Q: How can a nanobody grip a site where greasy helical side chains lie among charges and a proline-rich loop? The target is ribonuclease VapC from Spirochaetota, possibly one domain of it.

Target: MKTLYLLDTNIVSEPLKPVPDSRVLERLRRCDGMAAIPSVVWHELLFGVIRLPQGAGQRRLHAYLLEVVAPSLPVLAYDDHAAWVHASFRANLETEGKAQGFADGLIAATALANNLILVTRNTQYFRSIPNLNMENWFEA

Starting nanobody, numbered sequentially: EVQLVESGGGLVQAGGSLGLSCSASGLISSIFFMGWYRQAPGKQREFVARIFRNGVTDYADTVKGRFTISRDNAKNTVYLQMNSLKPEDTAVYYCSSTDTNFGQYWGQGTLVTVSS

Backbone model:
Amino acid sequence: MKTLYLLDTNIVSEPLKPVPDSRVLERLRRCDGMAAIPSVVWHELLFGVIRLPQGAGQRRLHAYLLEVVAPSLPVLAYDDHAAWVHASFRANLETEGKAQGFADGLIAATALANNLILVTRNTQYFRSIPNLNMENWFEA
Amino acid sequence: EVQLVESGGGLVQAGGSLGLSCSASGLISSIFFMGWYRQAPGKQREFVARIFRNGVTDYADTVKGRFTISRDNAKNTVYLQMNSLKPEDTAVYYCSSTDTNFGQYWGQGTLVTVSS
């Protein structure tokens, strides 16, 4: 199968919520083998586990990452190709006077460098980045 | 791939107790957690309780202290013991499972009616 989607933290975390959005879950199931996460998202997930007090909550989240996320979702590095793409659109946005958050730039650059659709709840934060294909799985 | 069958619903007086069970069959080795949801007439479906593969349990605040979820791995069955029942617990109760590949499965539901 070919990877088509790059998932943001909100999408990956949704299955653990008590009442997850059924549209997100269905898309995750249908896209099995076609989705990945950027390394910055993997960092956010691991940080979320490590910062919790030791106990059942931490163990539950850690098990989710090891048993569900890691086996199902490859982690894509922010590599030298992504860095080239990132530098290019960041420089162009600066000449246009358009600020972009650096962490969001890392995510977008990973998506662009791998020709992936970025799946995020917050499409507005990426709107100024040219040629970035996006979907919001919380919407119909 | 996973089939869920609920049983144990019925009519009970307020203050009474009722036990539900949910039997899982099919591709059960991939189940990450199982749980219970409920839907009262005219209301949205709400979370009740769940039990993870590692034995950790979660409860909705509205049922904590009154309901207990448990599991019998030999029978692939999850139980919901409901004590101190109130009329507002009246709902169709659905068993649910989520597997390690994001698959989500639902039973057909069992009606619980709590009379005053």

A: It must cover the nonpolar surface while giving buried polar groups partners. All structures and outcomes here come from computation, with nothing measured experimentally. Each candidate edits the nanobody and is compared with the parent, the best design so far.

Q: How does M34V alter the predicted interaction?

A: It enhances it, and this candidate becomes the parent. Neither methionine nor valine at this CDR1 position keeps a steady hold on the target, so contacts don't explain the gain.

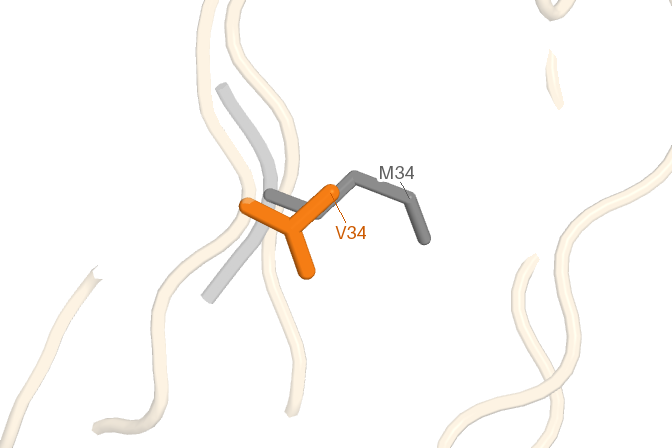
M34V has no target residue close enough to draw; close-ups show old side chains in gray, new ones in orange and target residues in blue. These views use one predicted model apiece and draw its polar contacts as dashes; the discussion ignores those that don't recur across predictions.

Q: Do F32V, F102V and Y105E together do anything to binding?

A: Yes, predicted binding weakens greatly, with no reliable pose. In the parent, F32 in CDR1 rests on target A63, Y64, E67 and V68, while F102 in CDR3 covers target P15, L28, V68 and S72. Valines are probably too short to replace those rings, though Y105E, at a position without steady contact, may share the blame.

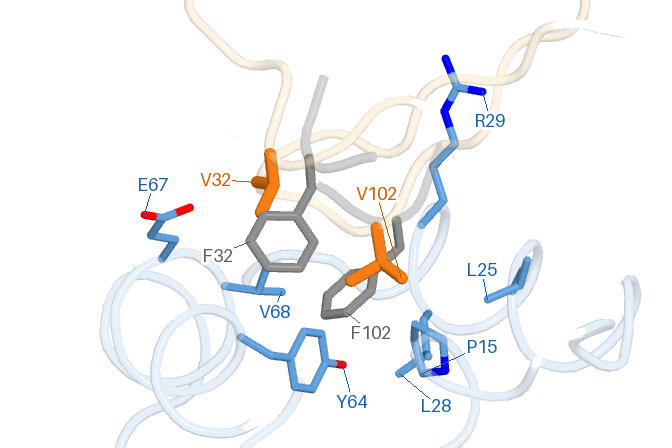
F32V and F102V, with target P15, L28, Y64 and V68.

Q: Good or bad for binding: T100V?

A: Neither, as modelled, so the parent stays. Threonine and valine have similar shapes, and both lie against target V68 from CDR3. Binder F102 adds contact with target R29, without a clear benefit.

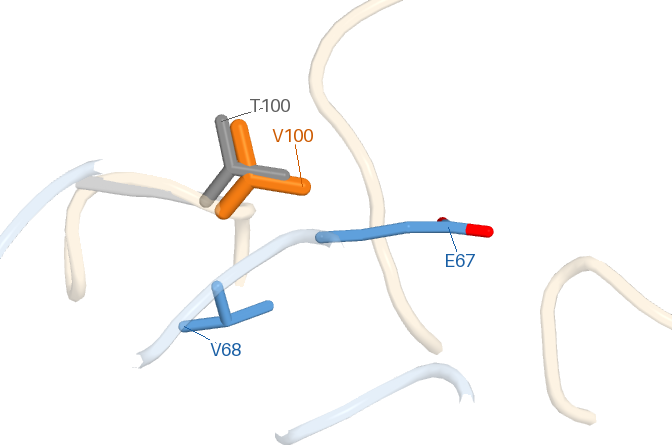
T100V, with target E67 and V68.

Q: What's the binding outcome of R50K?

A: A large predicted reduction, and the candidate has no dependable placement. R50 in CDR2 hydrogen-bonds to the backbone of target L16, despite the like charge of target R60 nearby. Lysine keeps the charge but probably lacks the reach and bonding geometry of arginine's guanidinium group.

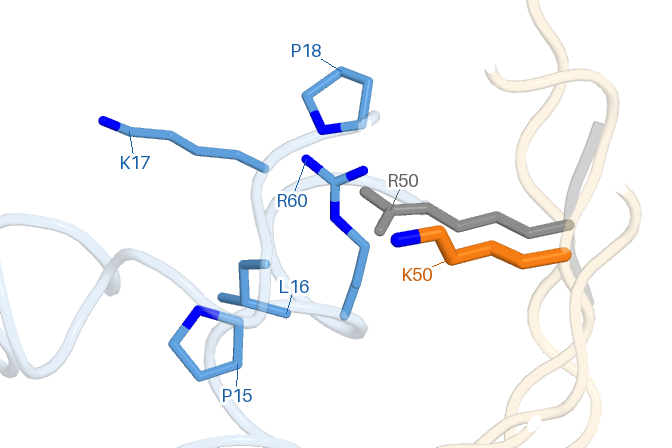
R50K, with target L16, K17, P18 and R60.

Q: Is D58T an upgrade over the parent?

A: No, it's a steep predicted downgrade, with no trustworthy pose. D58 in CDR2 lies against target R60, its salt-bridge partner in the starting design. Threonine removes a negative charge that plausibly helps the binder sit beside that arginine.

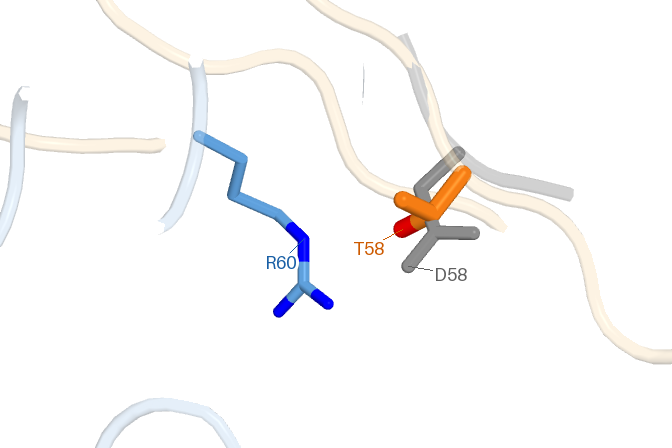
D58T, with target R60.

Q: How do R50L and F102M alter the interaction?

A: The predicted interaction is greatly diminished, and the binder's position becomes uncertain. Leucine cannot make R50's hydrogen bond to the target L16 backbone, and methionine lacks the flat face that F102 lays on the target's hydrophobic patch. Either loss could be responsible.

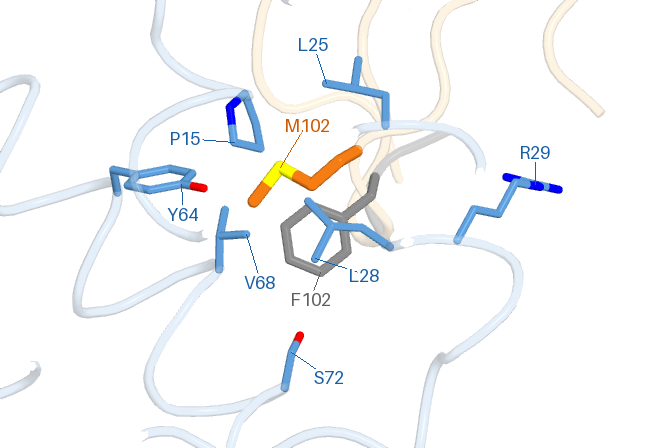
F102M overlaid on the parent's pose, with target P15, L28, V68 and S72.

Q: Does Q104F do anything to binding?

A: Yes, it sharply weakens predicted binding, leaving no convincing pose. Q104 in CDR3 leans on target L25. A leucine neighbour might seem to invite phenylalanine, but the rigid ring may not fit where flexible, polar glutamine does.

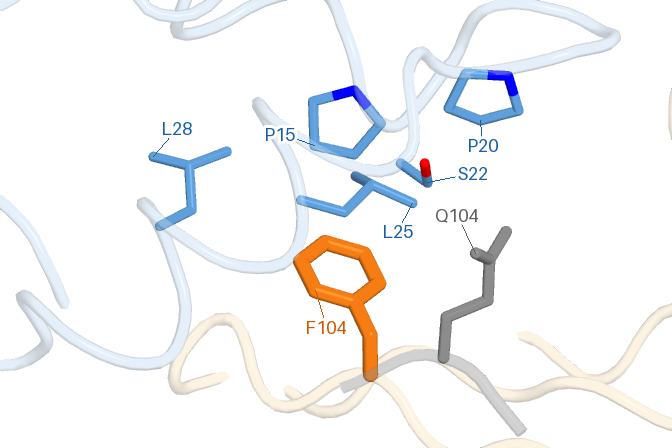
Q104F, with target P20, S22 and L25.

Q: Good or bad: F33L, F52L and R53N together?

A: Bad, in the prediction. In CDR2, R53's salt bridge to target E67 dwindles to a glancing touch from asparagine, and L52 keeps target R60 but loses target L16. In CDR1, L33 gives up F33's faint contact with target P15, and binder T100 also leaves target V68. The lost charge pair is a plausible cause, but it isn't isolated.

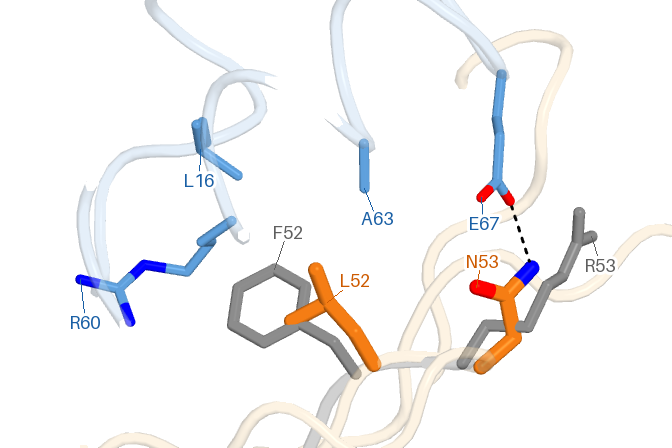
F52L and R53N, with target L16, R60, A63 and E67.

Q: What's the binding outcome of N54K?

A: A predicted reduction. N54 in CDR2 only grazes target R59 and A63, whereas lysine reaches target E67 and forms a salt bridge, and binder F102 gains target R29. These added contacts don't explain the decline. Perhaps a second positive charge competes with binder R53 for the same glutamate.

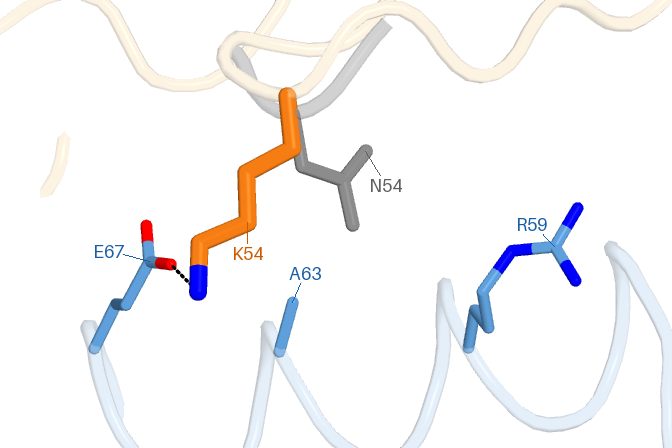
N54K, with target R59, A63 and E67.

Q: Is F32L an upgrade?

A: No, it's a major predicted downgrade, with no credible pose. Because this edit stands alone, it indicates that a hydrophobic side chain is not enough here. Phenylalanine's broad ring probably spans target A63, Y64, E67 and V68 in a way that branched leucine cannot.

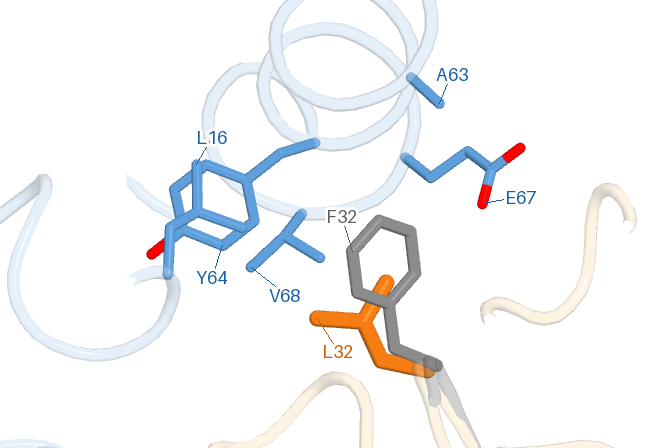
F32L, with target A63, Y64, E67 and V68.

Q: How do T98L, D99S and T100V alter the interaction?

A: The predicted interaction is greatly enhanced, and all three CDR3 edits enter the parent. L98 reaches target P15, where threonine had no steady contact. V100 stays on target V68 and adds a hydrogen bond from its backbone to target S72. S99, like the aspartate, has no lasting contact. T100V was neutral alone, so covering the proline or dropping the charge may matter more, but their shares can't be separated.

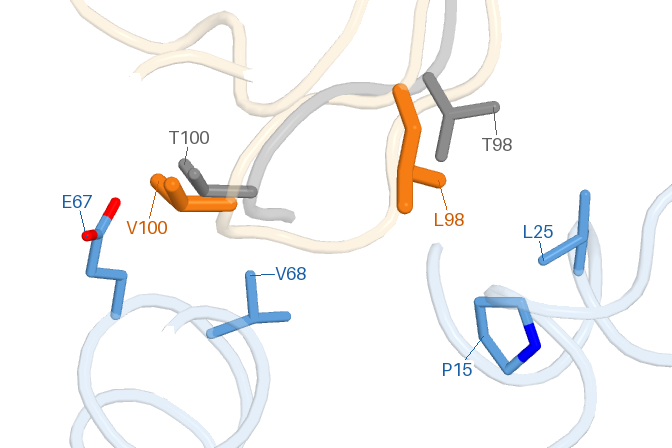
T98L and T100V, with target P15, L25 and V68.

Q: Do R53N and F102V do anything to binding?

A: Yes, predicted binding is much weaker, and no pose is well supported. Neutral asparagine cannot replace R53's salt bridge to target E67. Valine also takes away the ring covering target P15, L28, V68, S72 and L73, so two likely anchors go at once.

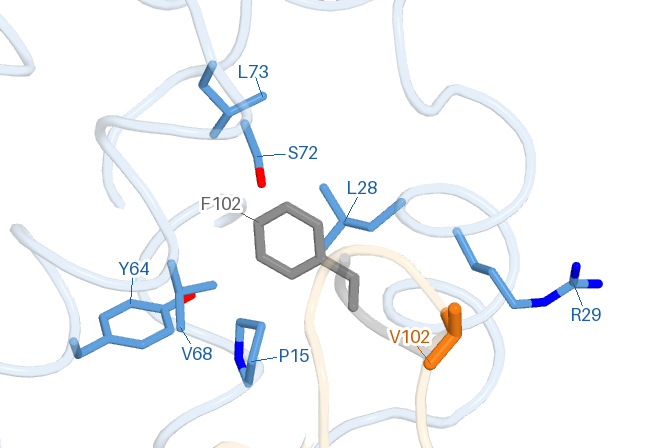
F102V overlaid on the parent's pose, with target P15, L28, V68 and L73.

Q: Good or bad: F52Y with L98M?

A: Good, as modelled, and both are carried forward. Y52 keeps target R60 while leaving target L16, and M98 stays on target P15. Binder R50 adds hydrogen bonds to the backbone of target K17 and P18 and is no longer close to target R60's like charge. Framework Y37 gains target V19. The benefit may come from this closer fit to the loop, though neither edit can be credited alone.

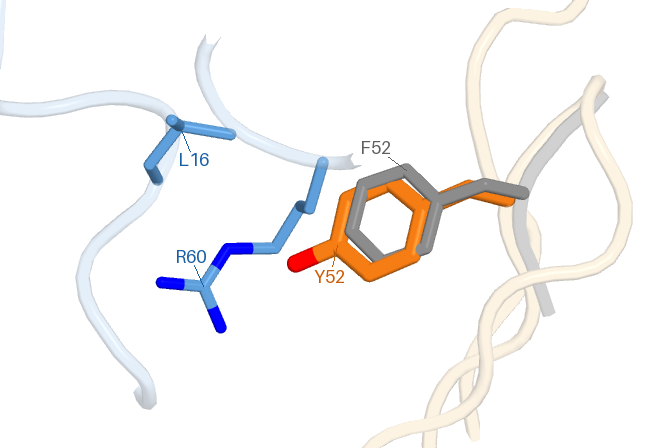
F52Y, with target L16 and R60.

Q: What's the binding outcome of F32Y with V100R?

A: A large predicted reduction. Y32 gains a hydrogen bond to the backbone of target Y64 but loses target A63, while R100 merely brushes target E67 and V68, where valine sat snugly on V68. Binder R53 loses its salt bridge to target E67, and binder F102 loses target Y64. The extra bulk and polarity seem to unsettle this patch.

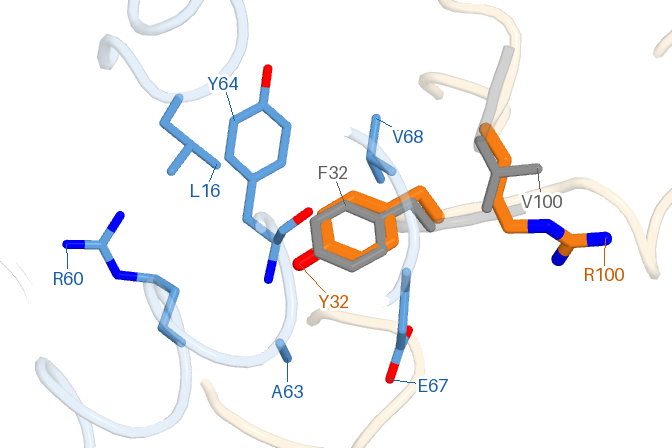
F32Y and V100R, with target A63, Y64, E67 and V68.

Q: Are R50W and R53H an upgrade?

A: No, they're a severe predicted downgrade, with no reliable placement. Tryptophan is unlikely to reproduce R50's hydrogen bonds to the backbone of target L16, K17 and P18. Histidine, shorter and mostly neutral, is a poor stand-in for R53 opposite target E67. Both may contribute.

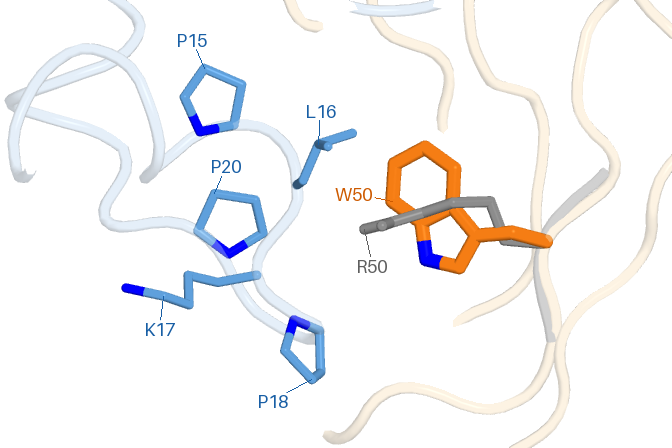
R50W overlaid on the parent's pose, with target L16, K17 and P18.

Q: How do F32L, Y52Q and Q104N alter the interaction?

A: The predicted interaction is greatly diminished, and the pose is unresolved. Q52 removes the ring against target R60, and N104 shortens the side chain reaching target L25. F32L was already very costly alone in an earlier parent, so this says little about the other two.

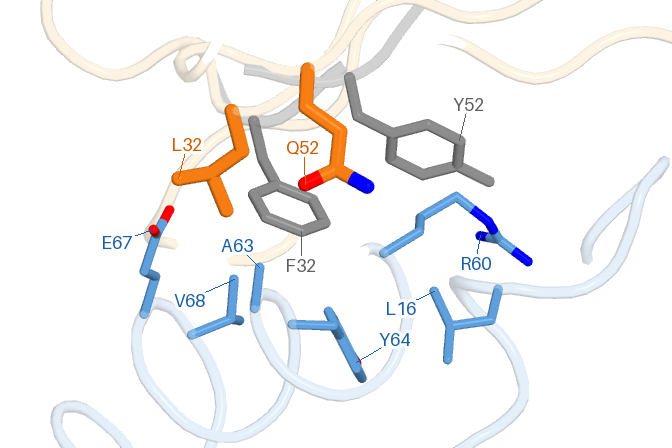
F32L and Y52Q, with target R60, A63, Y64 and V68.

Q: Which design comes out best?

A: The one carrying M34V, F52Y, T98M, D99S and T100V. Its predicted binding is far better than the start's, and its interface is modelled with confidence.

Final sequence: EVQLVESGGGLVQAGGSLGLSCSASGLISSIFFVGWYRQAPGKQREFVARIYRNGVTDYADTVKGRFTISRDNAKNTVYLQMNSLKPEDTAVYYCSSMSVNFGQYWGQGTLVTVSS

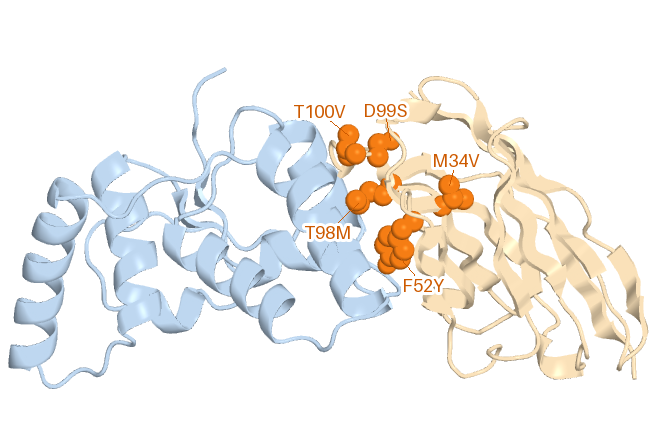
The final complex, with the target pale blue, the binder pale orange and side chains that differ from the start as orange spheres.

Q: What does this target want from a binder?

A: The predictions favor phenylalanine at binder position 32 against the target helix around Y64 and V68, arginine at 50 to bond with the target loop's backbone, aspartate at 58 facing target R60, and glutamine over phenylalanine at 104 beside target L25. Single edits support each of these, and also valine at 34, away from the contacts.

Combined edits suggest keeping F102 on the hydrophobic patch, R53 opposite target E67 and an aromatic at 52 against target R60. They also favor leucine or methionine at 98 on target P15, alongside S99 and a compact V100 on target V68.

The predictions discourage shrinking the rings, replacing R50 even with lysine, and crowding more positive charge toward target E67. A new salt bridge or hydrogen bond does not by itself make a better design.